# Redesigning a nanobody against a DUF4431 domain-containing protein

The target was a DUF4431 domain-containing protein from Neisseriaceae: MKRLLALLFLCVSLPALAYEYKYGEWVAFTGKLQTMRGGWMAIVLDKPITVVPKPGDDDGIDTPETGVRIMQLAMSSPEHFRQYRQFKGRMARVQCETLFHSHTAHHQTPVLCSVARISAPDRP

The starting nanobody, numbered sequentially along its chain: QVQLVESGGGVVQPGRSLRLSCAASGSTSSIIIMGWYRQAPGKQRELVASILVAMGTTNYADSVKGRFTISRDNSKNTMYLQMNSLKPEDTAVYYCYALARIRDEGGKRQSKRYWGQGTQVTVSS

A model of the two together, with the target as the first chain:
Amino acid sequence: MKRLLALLFLCVSLPALAYEYKYGEWVAFTGKLQTMRGGWMAIVLDKPITVVPKPGDDDGIDTPETGVRIMQLAMSSPEHFRQYRQFKGRMARVQCETLFHSHTAHHQTPVLCSVARISAPDRP
Amino acid sequence: QVQLVESGGGVVQPGRSLRLSCAASGSTSSIIIMGWYRQAPGKQRELVASILVAMGTTNYADSVKGRFTISRDNSKNTMYLQMNSLKPEDTAVYYCYALARIRDEGGKRQSKRYWGQGTQVTVSS
């Protein structure tokens, strides 16, 4: 009885991911800024996201990724490091000028954010 | 609106060096990332090296780390791949790529990848 109910619940395809994004998108996220072991900088999201290729961008390079909770931050200026330090260990808003897929062992997460700006979270 | 032209490929013996060049033209100020992919016959295209243009941050595939060096001439919009200690498994077509800022038809900010046509590197005795 209890195991059958659990199996029936699992067979109901509940949406596990509320948010879908595309590689190459100008998009912002709110999450905790965390410096990981090894020194790389990340945003940790409170809800997982899915990132998929744009329609027509099917060159086999940017593969779909689901359940993305952690994105390594790629800094584009010295100012971005200053902004990161201001919010390190706390919630912040990160504007990504693009999302891109990991291509080397030095990319620590499947999806990365190329940072445009880091600021205080937008919460009332 | 970015064009990429590779050069410097060729046939070399194992242990030798080659230097690939990639000249960028068009909207070059919009480039965020430049890099090199390679594709051997019957294999998927794989990243070799990349450079984040603004900060000069480089990344390498494990198979080439310590042997290959990516660099960029800030004044010429040209990226280089110095390939040392070449091995037969480095044989491939090498493609330059760039990820650049664009605006779509609605004026929304996006980015797009651009590819060169490729240059052949063959390492054999």

All structures and binding effects described here were predicted by computer, and none was measured.

## 1. K108N + Q110G

With K108N + Q110G, predicted association with the target seemed to hold. Position 108, in the binder's CDR3 loop, made no lasting contact as either lysine or asparagine. Q110 had hydrogen-bonded to target K54, whereas glycine only grazed target G24 and W26. That bond appeared dispensable in this pairing, but nothing was gained and the starting design stayed.

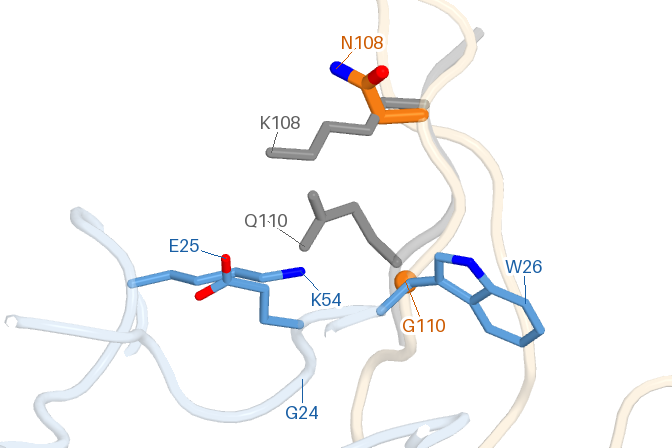
K108N + Q110G near target G24, E25, W26 and K54, with old side chains in gray, new ones in orange and target residues in blue. The close-ups each come from a single predicted structure, whose polar contacts are dashed; a bond that most other predictions lack is treated as absent in the text.

## 2. R109Y

Introducing R109Y was predicted to lower binding sharply. The CDR3 arginine had rested against target W26, and with tyrosine the binder could not be placed reliably. A positive side chain can pair well with a tryptophan ring, an attraction that tyrosine may have failed to replace. R109 stayed.

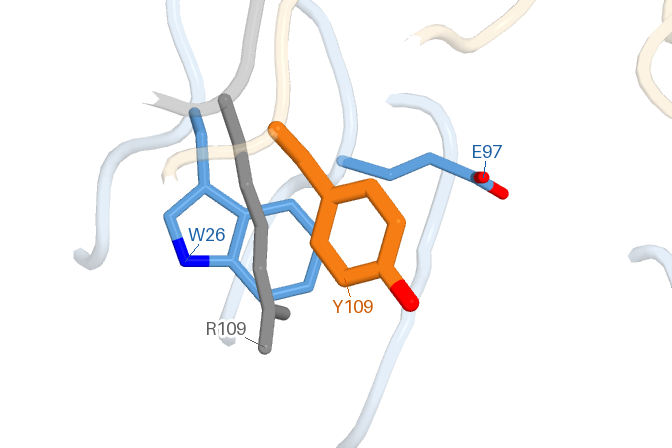
R109Y beside target W26 and E97.

## 3. R101Y

Modelled binding for R101Y was likely far worse than that of the best design so far. R101, also in CDR3, had formed a salt bridge with target E97, and the candidate gave no trustworthy complex. Either the lost charge or the bulk of a rigid ring could have been responsible. The substitution was dropped.

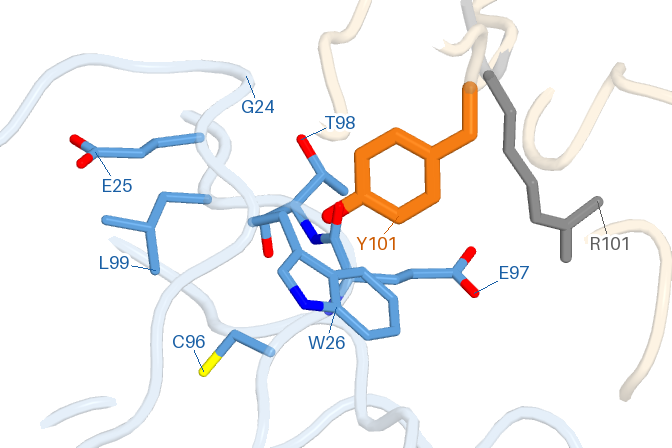
R101Y laid onto the earlier design's pose, near target residues including W26, E97 and T98.

## 4. A54R

For A54R, the predicted binding outlook was positive. Alanine in the CDR2 loop had sat against target S76. Arginine only brushed target S76 and S77, and binder L52 lost its close fit with target A74, so the contacts did not explain the gain. This candidate became the best design so far.

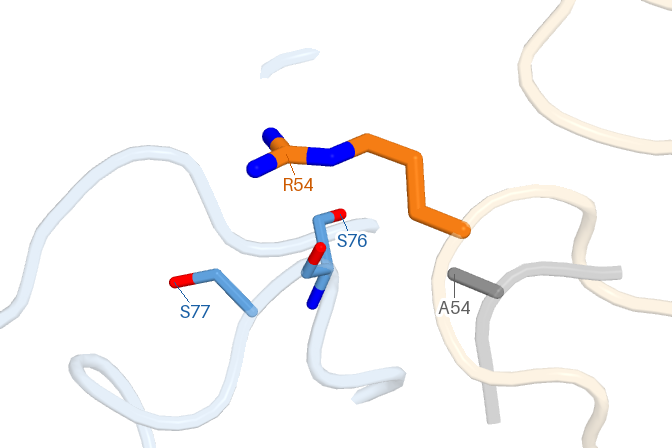
A54R beside target S76 and S77.

## 5. I32N

Given I32N, the model expected greatly diminished binding. I32 in the CDR1 loop had leaned on target E97, and asparagine left no dependable binding arrangement. Although glutamate is charged, its carbon stem offers a surface for nonpolar packing, which a polar amide probably suited less well. Isoleucine was retained.

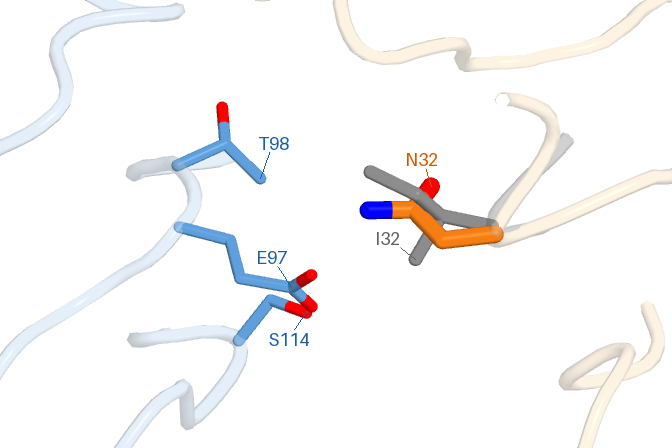
I32N near target E97, T98 and S114.

## 6. I33D

With I33D, computed association seemed to deteriorate. This next CDR1 isoleucine had packed against target F100, whereas aspartate found no stable partner. Binder R113 also slipped off target I61. A carboxylate prefers water to the face of a phenyl ring, which plausibly accounted for the decline, and I33 was kept.

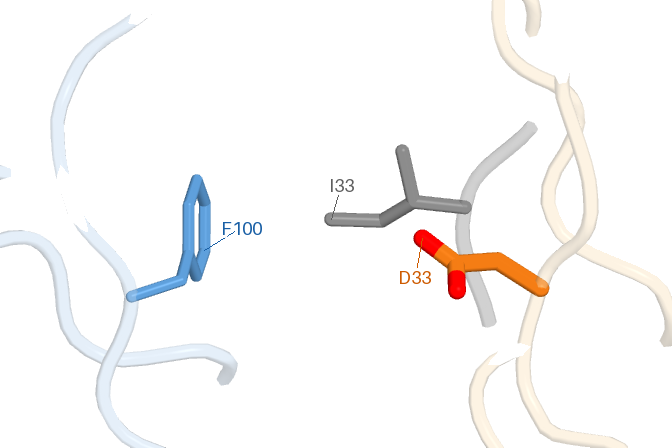
I33D beside target F100.

## 7. L52T

Introducing L52T was expected to weaken binding severely. The CDR2 leucine had made only glancing contact with target A74 and M75, yet threonine left the binder's placement uncertain. Such light contacts hardly explained so large a loss, though a sizeable hydrophobic side chain may have helped support the loop. The candidate was set aside.

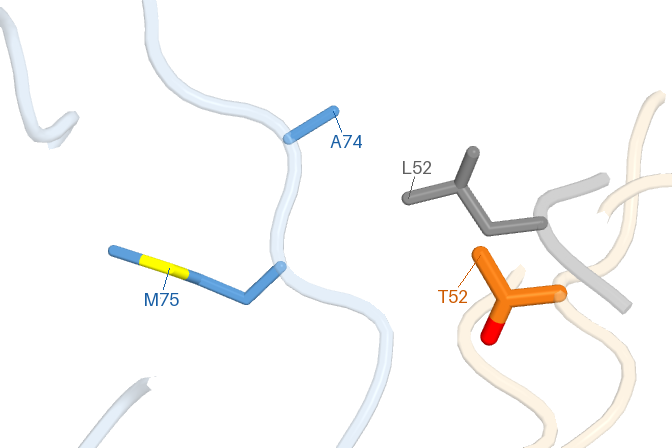
L52T near target A74 and M75.

## 8. S111D

Predicted binding for S111D was likely worse than that of the best design so far. The CDR3 serine had hydrogen-bonded through its backbone to target K54 and the backbone of target G24, and had also bonded to target T98. Aspartate held none of these, and the binder docked differently. A larger, charged group probably fitted this closely bonded spot poorly, and serine stayed.

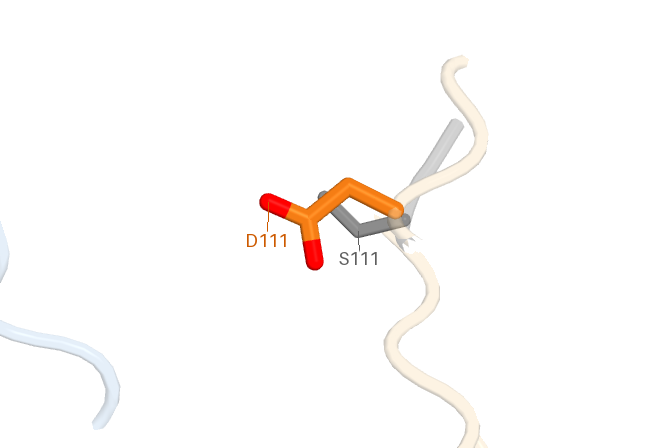
S111D with the old binder laid onto the new pose, where no target residue was near enough to draw.

## 9. L99T

The computed binding outlook for L99T was neutral. Shortening this CDR3 side chain removed its packing against target T98, while binder I32 picked up contact with that same residue. One contact may have compensated for the other. Without a gain, the substitution was not carried forward.

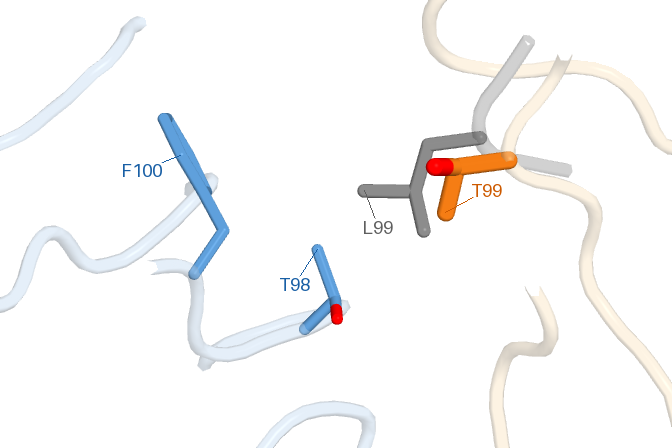
L99T near target T98 and F100.

## 10. L52F + R54A

Given L52F + R54A, the model expected essentially unaltered binding. In CDR2, phenylalanine settled against target A74, which leucine had only skimmed, and alanine restored the packing on target S76. Since R54A undid an earlier gain, the larger hydrophobic residue at 52 may have made up the difference, but L52F was never tried alone. Neither substitution was kept.

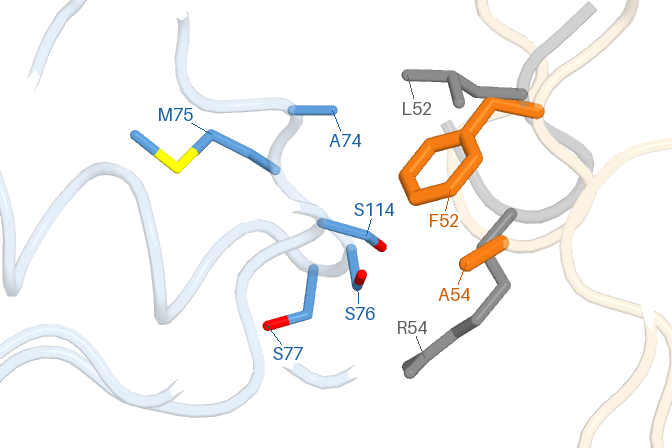
L52F + R54A near target A74, M75, S76, S77 and S114.

## 11. Q110R + R113H

With Q110R + R113H, predicted association seemed to deteriorate badly. In CDR3, Q110 had bonded to target K54, while R113 had formed salt bridges with target D59 and D62 and lain against I61. The candidate yielded no credible complex and was discarded. Histidine, shorter and mostly neutral, may have served the acidic patch poorly, and arginine at 110 may have repelled target K54. The two effects could not be separated.

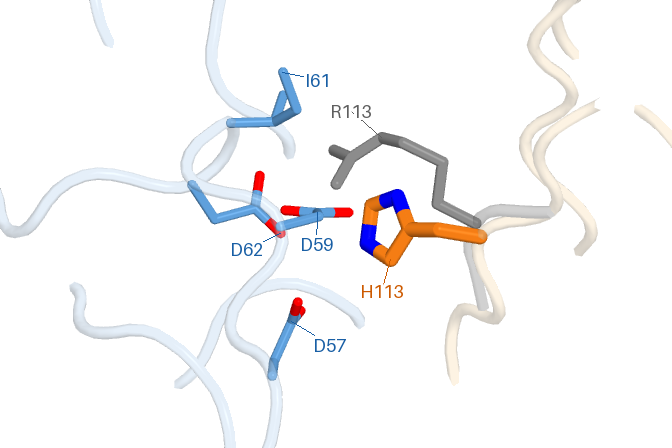
R113H laid onto the earlier design's pose, near target D57, D59, I61 and D62.

## 12. R101S

Introducing R101S was predicted to raise binding. Serine replaced the arginine's packing and salt bridge at target E97 with a hydrogen bond. Binder R54 now took over the salt bridge to that glutamate, and binder I32 gained contact with target T98.

A small polar residue apparently made room for its neighbours. Charge at position 101 was evidently not required, suggesting that tyrosine had suffered more from its rigid bulk. This candidate, carrying A54R + R101S, became the best design so far.

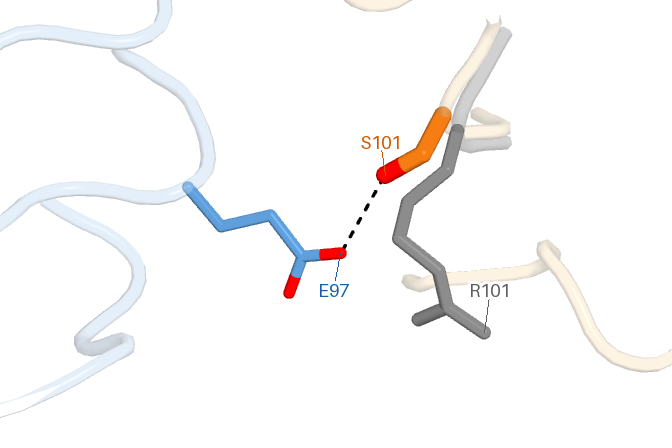
R101S beside target E97.

## 13. S111H

Computed binding for S111H likely fell far below that of the best design so far. The CDR3 serine had been hydrogen-bonded to target G24, K54 and T98, and with histidine no reliable docking emerged. Together with the aspartate result, this pointed to a site with room only for a small side chain. S111 was retained.

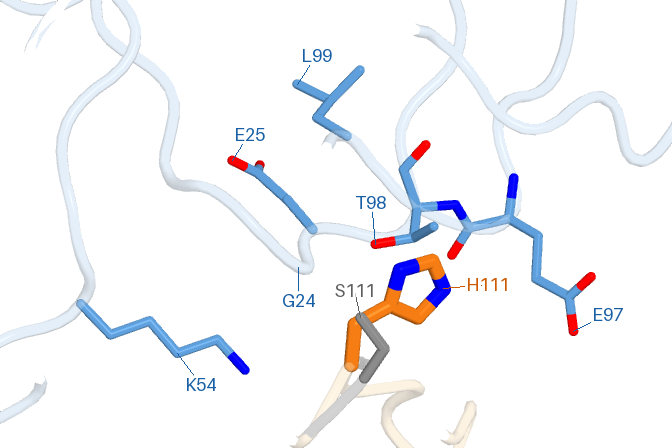
S111H laid onto the earlier design's pose, among target residues including G24, K54 and T98.

## 14. R109S

For R109S, the predicted binding outlook was strongly negative. Arginine had still been lying against target W26, and serine left the complex poorly defined. Neither an aromatic nor a small polar replacement had served at this CDR3 position, so arginine's reach, its charge or both probably mattered. It stayed in place.

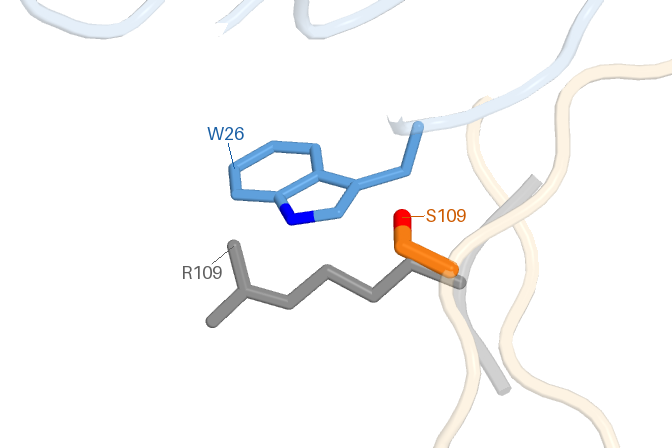
R109S beside target W26.

## 15. R54P

Given R54P, the model expected much weaker binding. By now the CDR2 arginine both touched target S76 and formed a salt bridge with target E97. The proline candidate had no convincing bound position and was dropped. Because alanine had been tolerated here in earlier designs, proline's constraint on the backbone may have added to the cost of losing the charge.

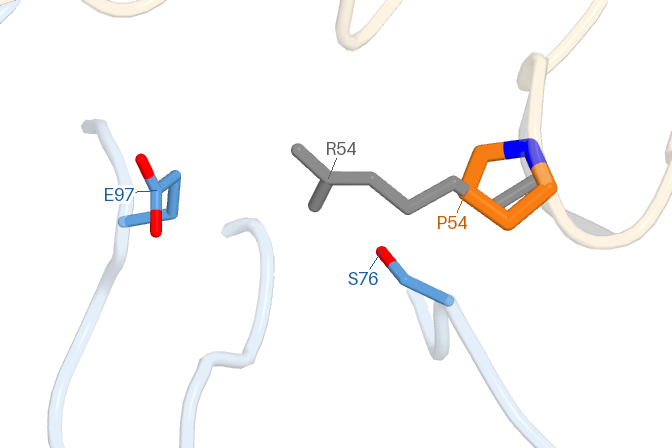
R54P near target S76 and E97.

## 16. S50W + R113K

With S50W + R113K, predicted association seemed to improve greatly. Serine at CDR2 position 50 had made no consistent contact, whereas tryptophan reached target F100 and hydrogen-bonded to the backbone of target S102. Its ring system offers both a broad nonpolar face and a hydrogen-bond donor. In CDR3, lysine gave up arginine's contact with target I61, but kept the salt bridges to target D59 and D62 and extended them to D57.

Elsewhere, binder R45 and Y97 closed onto target I61, and binder N59 bonded to the backbone of target S102. Binder S111 lost its side-chain bond to target G24 while keeping the backbone one. Both substitutions had plausible benefits, and neither could be credited alone. They were carried forward together.

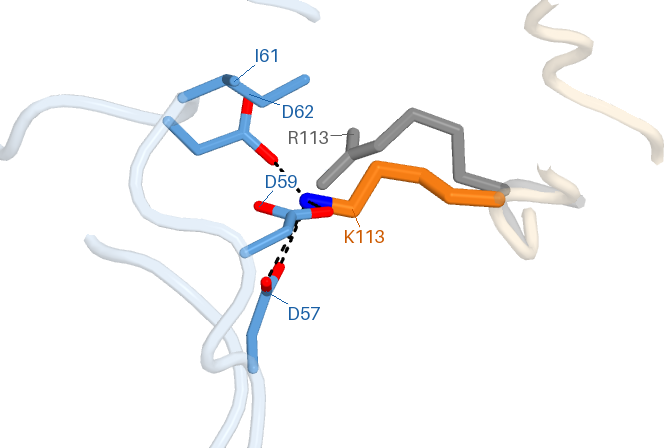
R113K near target D57, D59, I61 and D62.

## 17. Y97F

Introducing Y97F was predicted to lower binding. Tyrosine at the base of CDR3 had rested on target I61, and phenylalanine did not maintain that contact. In the binder's framework, Y37 lost its packing on target H103, and W115 lost both its packing and its hydrogen bond with target D59. The tyrosine hydroxyl may have helped position these neighbours, although it made no bond to the target itself. Y97 was kept.

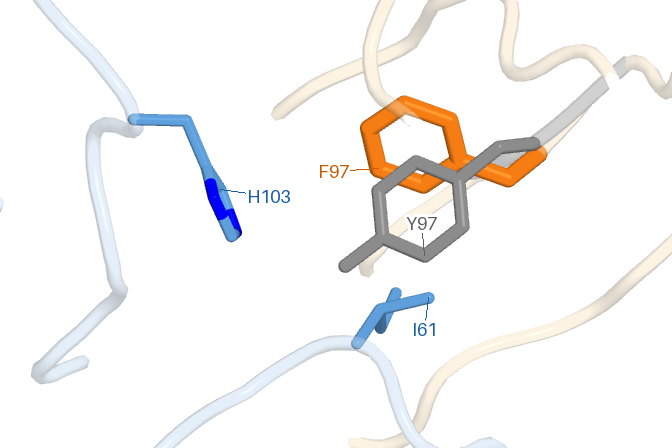
Y97F near target I61 and H103.

## The final design

Candidate 16 was the best overall. It carried S50W + A54R + R101S + R113K and was predicted to bind far better than the starting nanobody, with a confidently modelled interface.

Its sequence: QVQLVESGGGVVQPGRSLRLSCAASGSTSSIIIMGWYRQAPGKQRELVAWILVRMGTTNYADSVKGRFTISRDNSKNTMYLQMNSLKPEDTAVYYCYALASIRDEGGKRQSKKYWGQGTQVTVSS

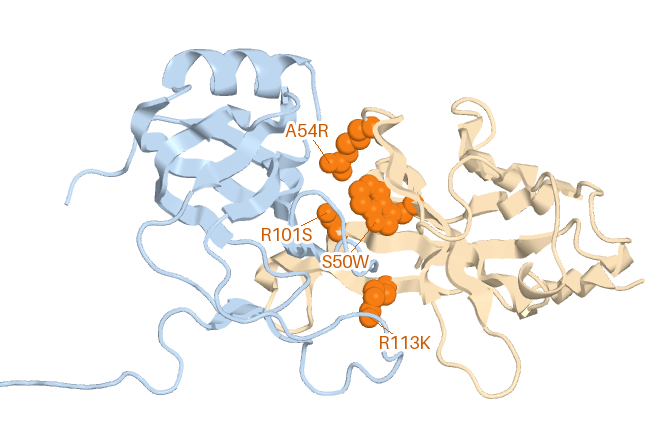
The whole final complex, with the target in pale blue, the binder in pale orange and the side chains changed from the start as orange spheres.

## What this target wants from a binder

The predictions favored hydrophobic cover for target F100 and A74, supplied by binder I33, W50 and L52. Around target E97, they favored nonpolar packing from binder I32, a salt bridge from R54 and a small hydrogen-bonding residue at 101.

The target's acidic loop at D57, D59 and D62 suited a long, positive side chain at binder position 113, although the favored lysine was only tried alongside W50. Binder Y37, R45, Y97 and W115 gathered around nearby target I61. Elsewhere in CDR3, the predictions favored arginine at 109 against target W26, and serine at 111 bonded to target G24, K54 and T98.

Binder positions 99, 108 and 110 each tolerated a smaller residue. The predictions argued against aspartate or histidine at 111, tyrosine at 101, proline at 54, replacing R109, removing the hydroxyl of Y97, combining Q110R + R113H, and putting polar or charged residues at 32, 33 or 52.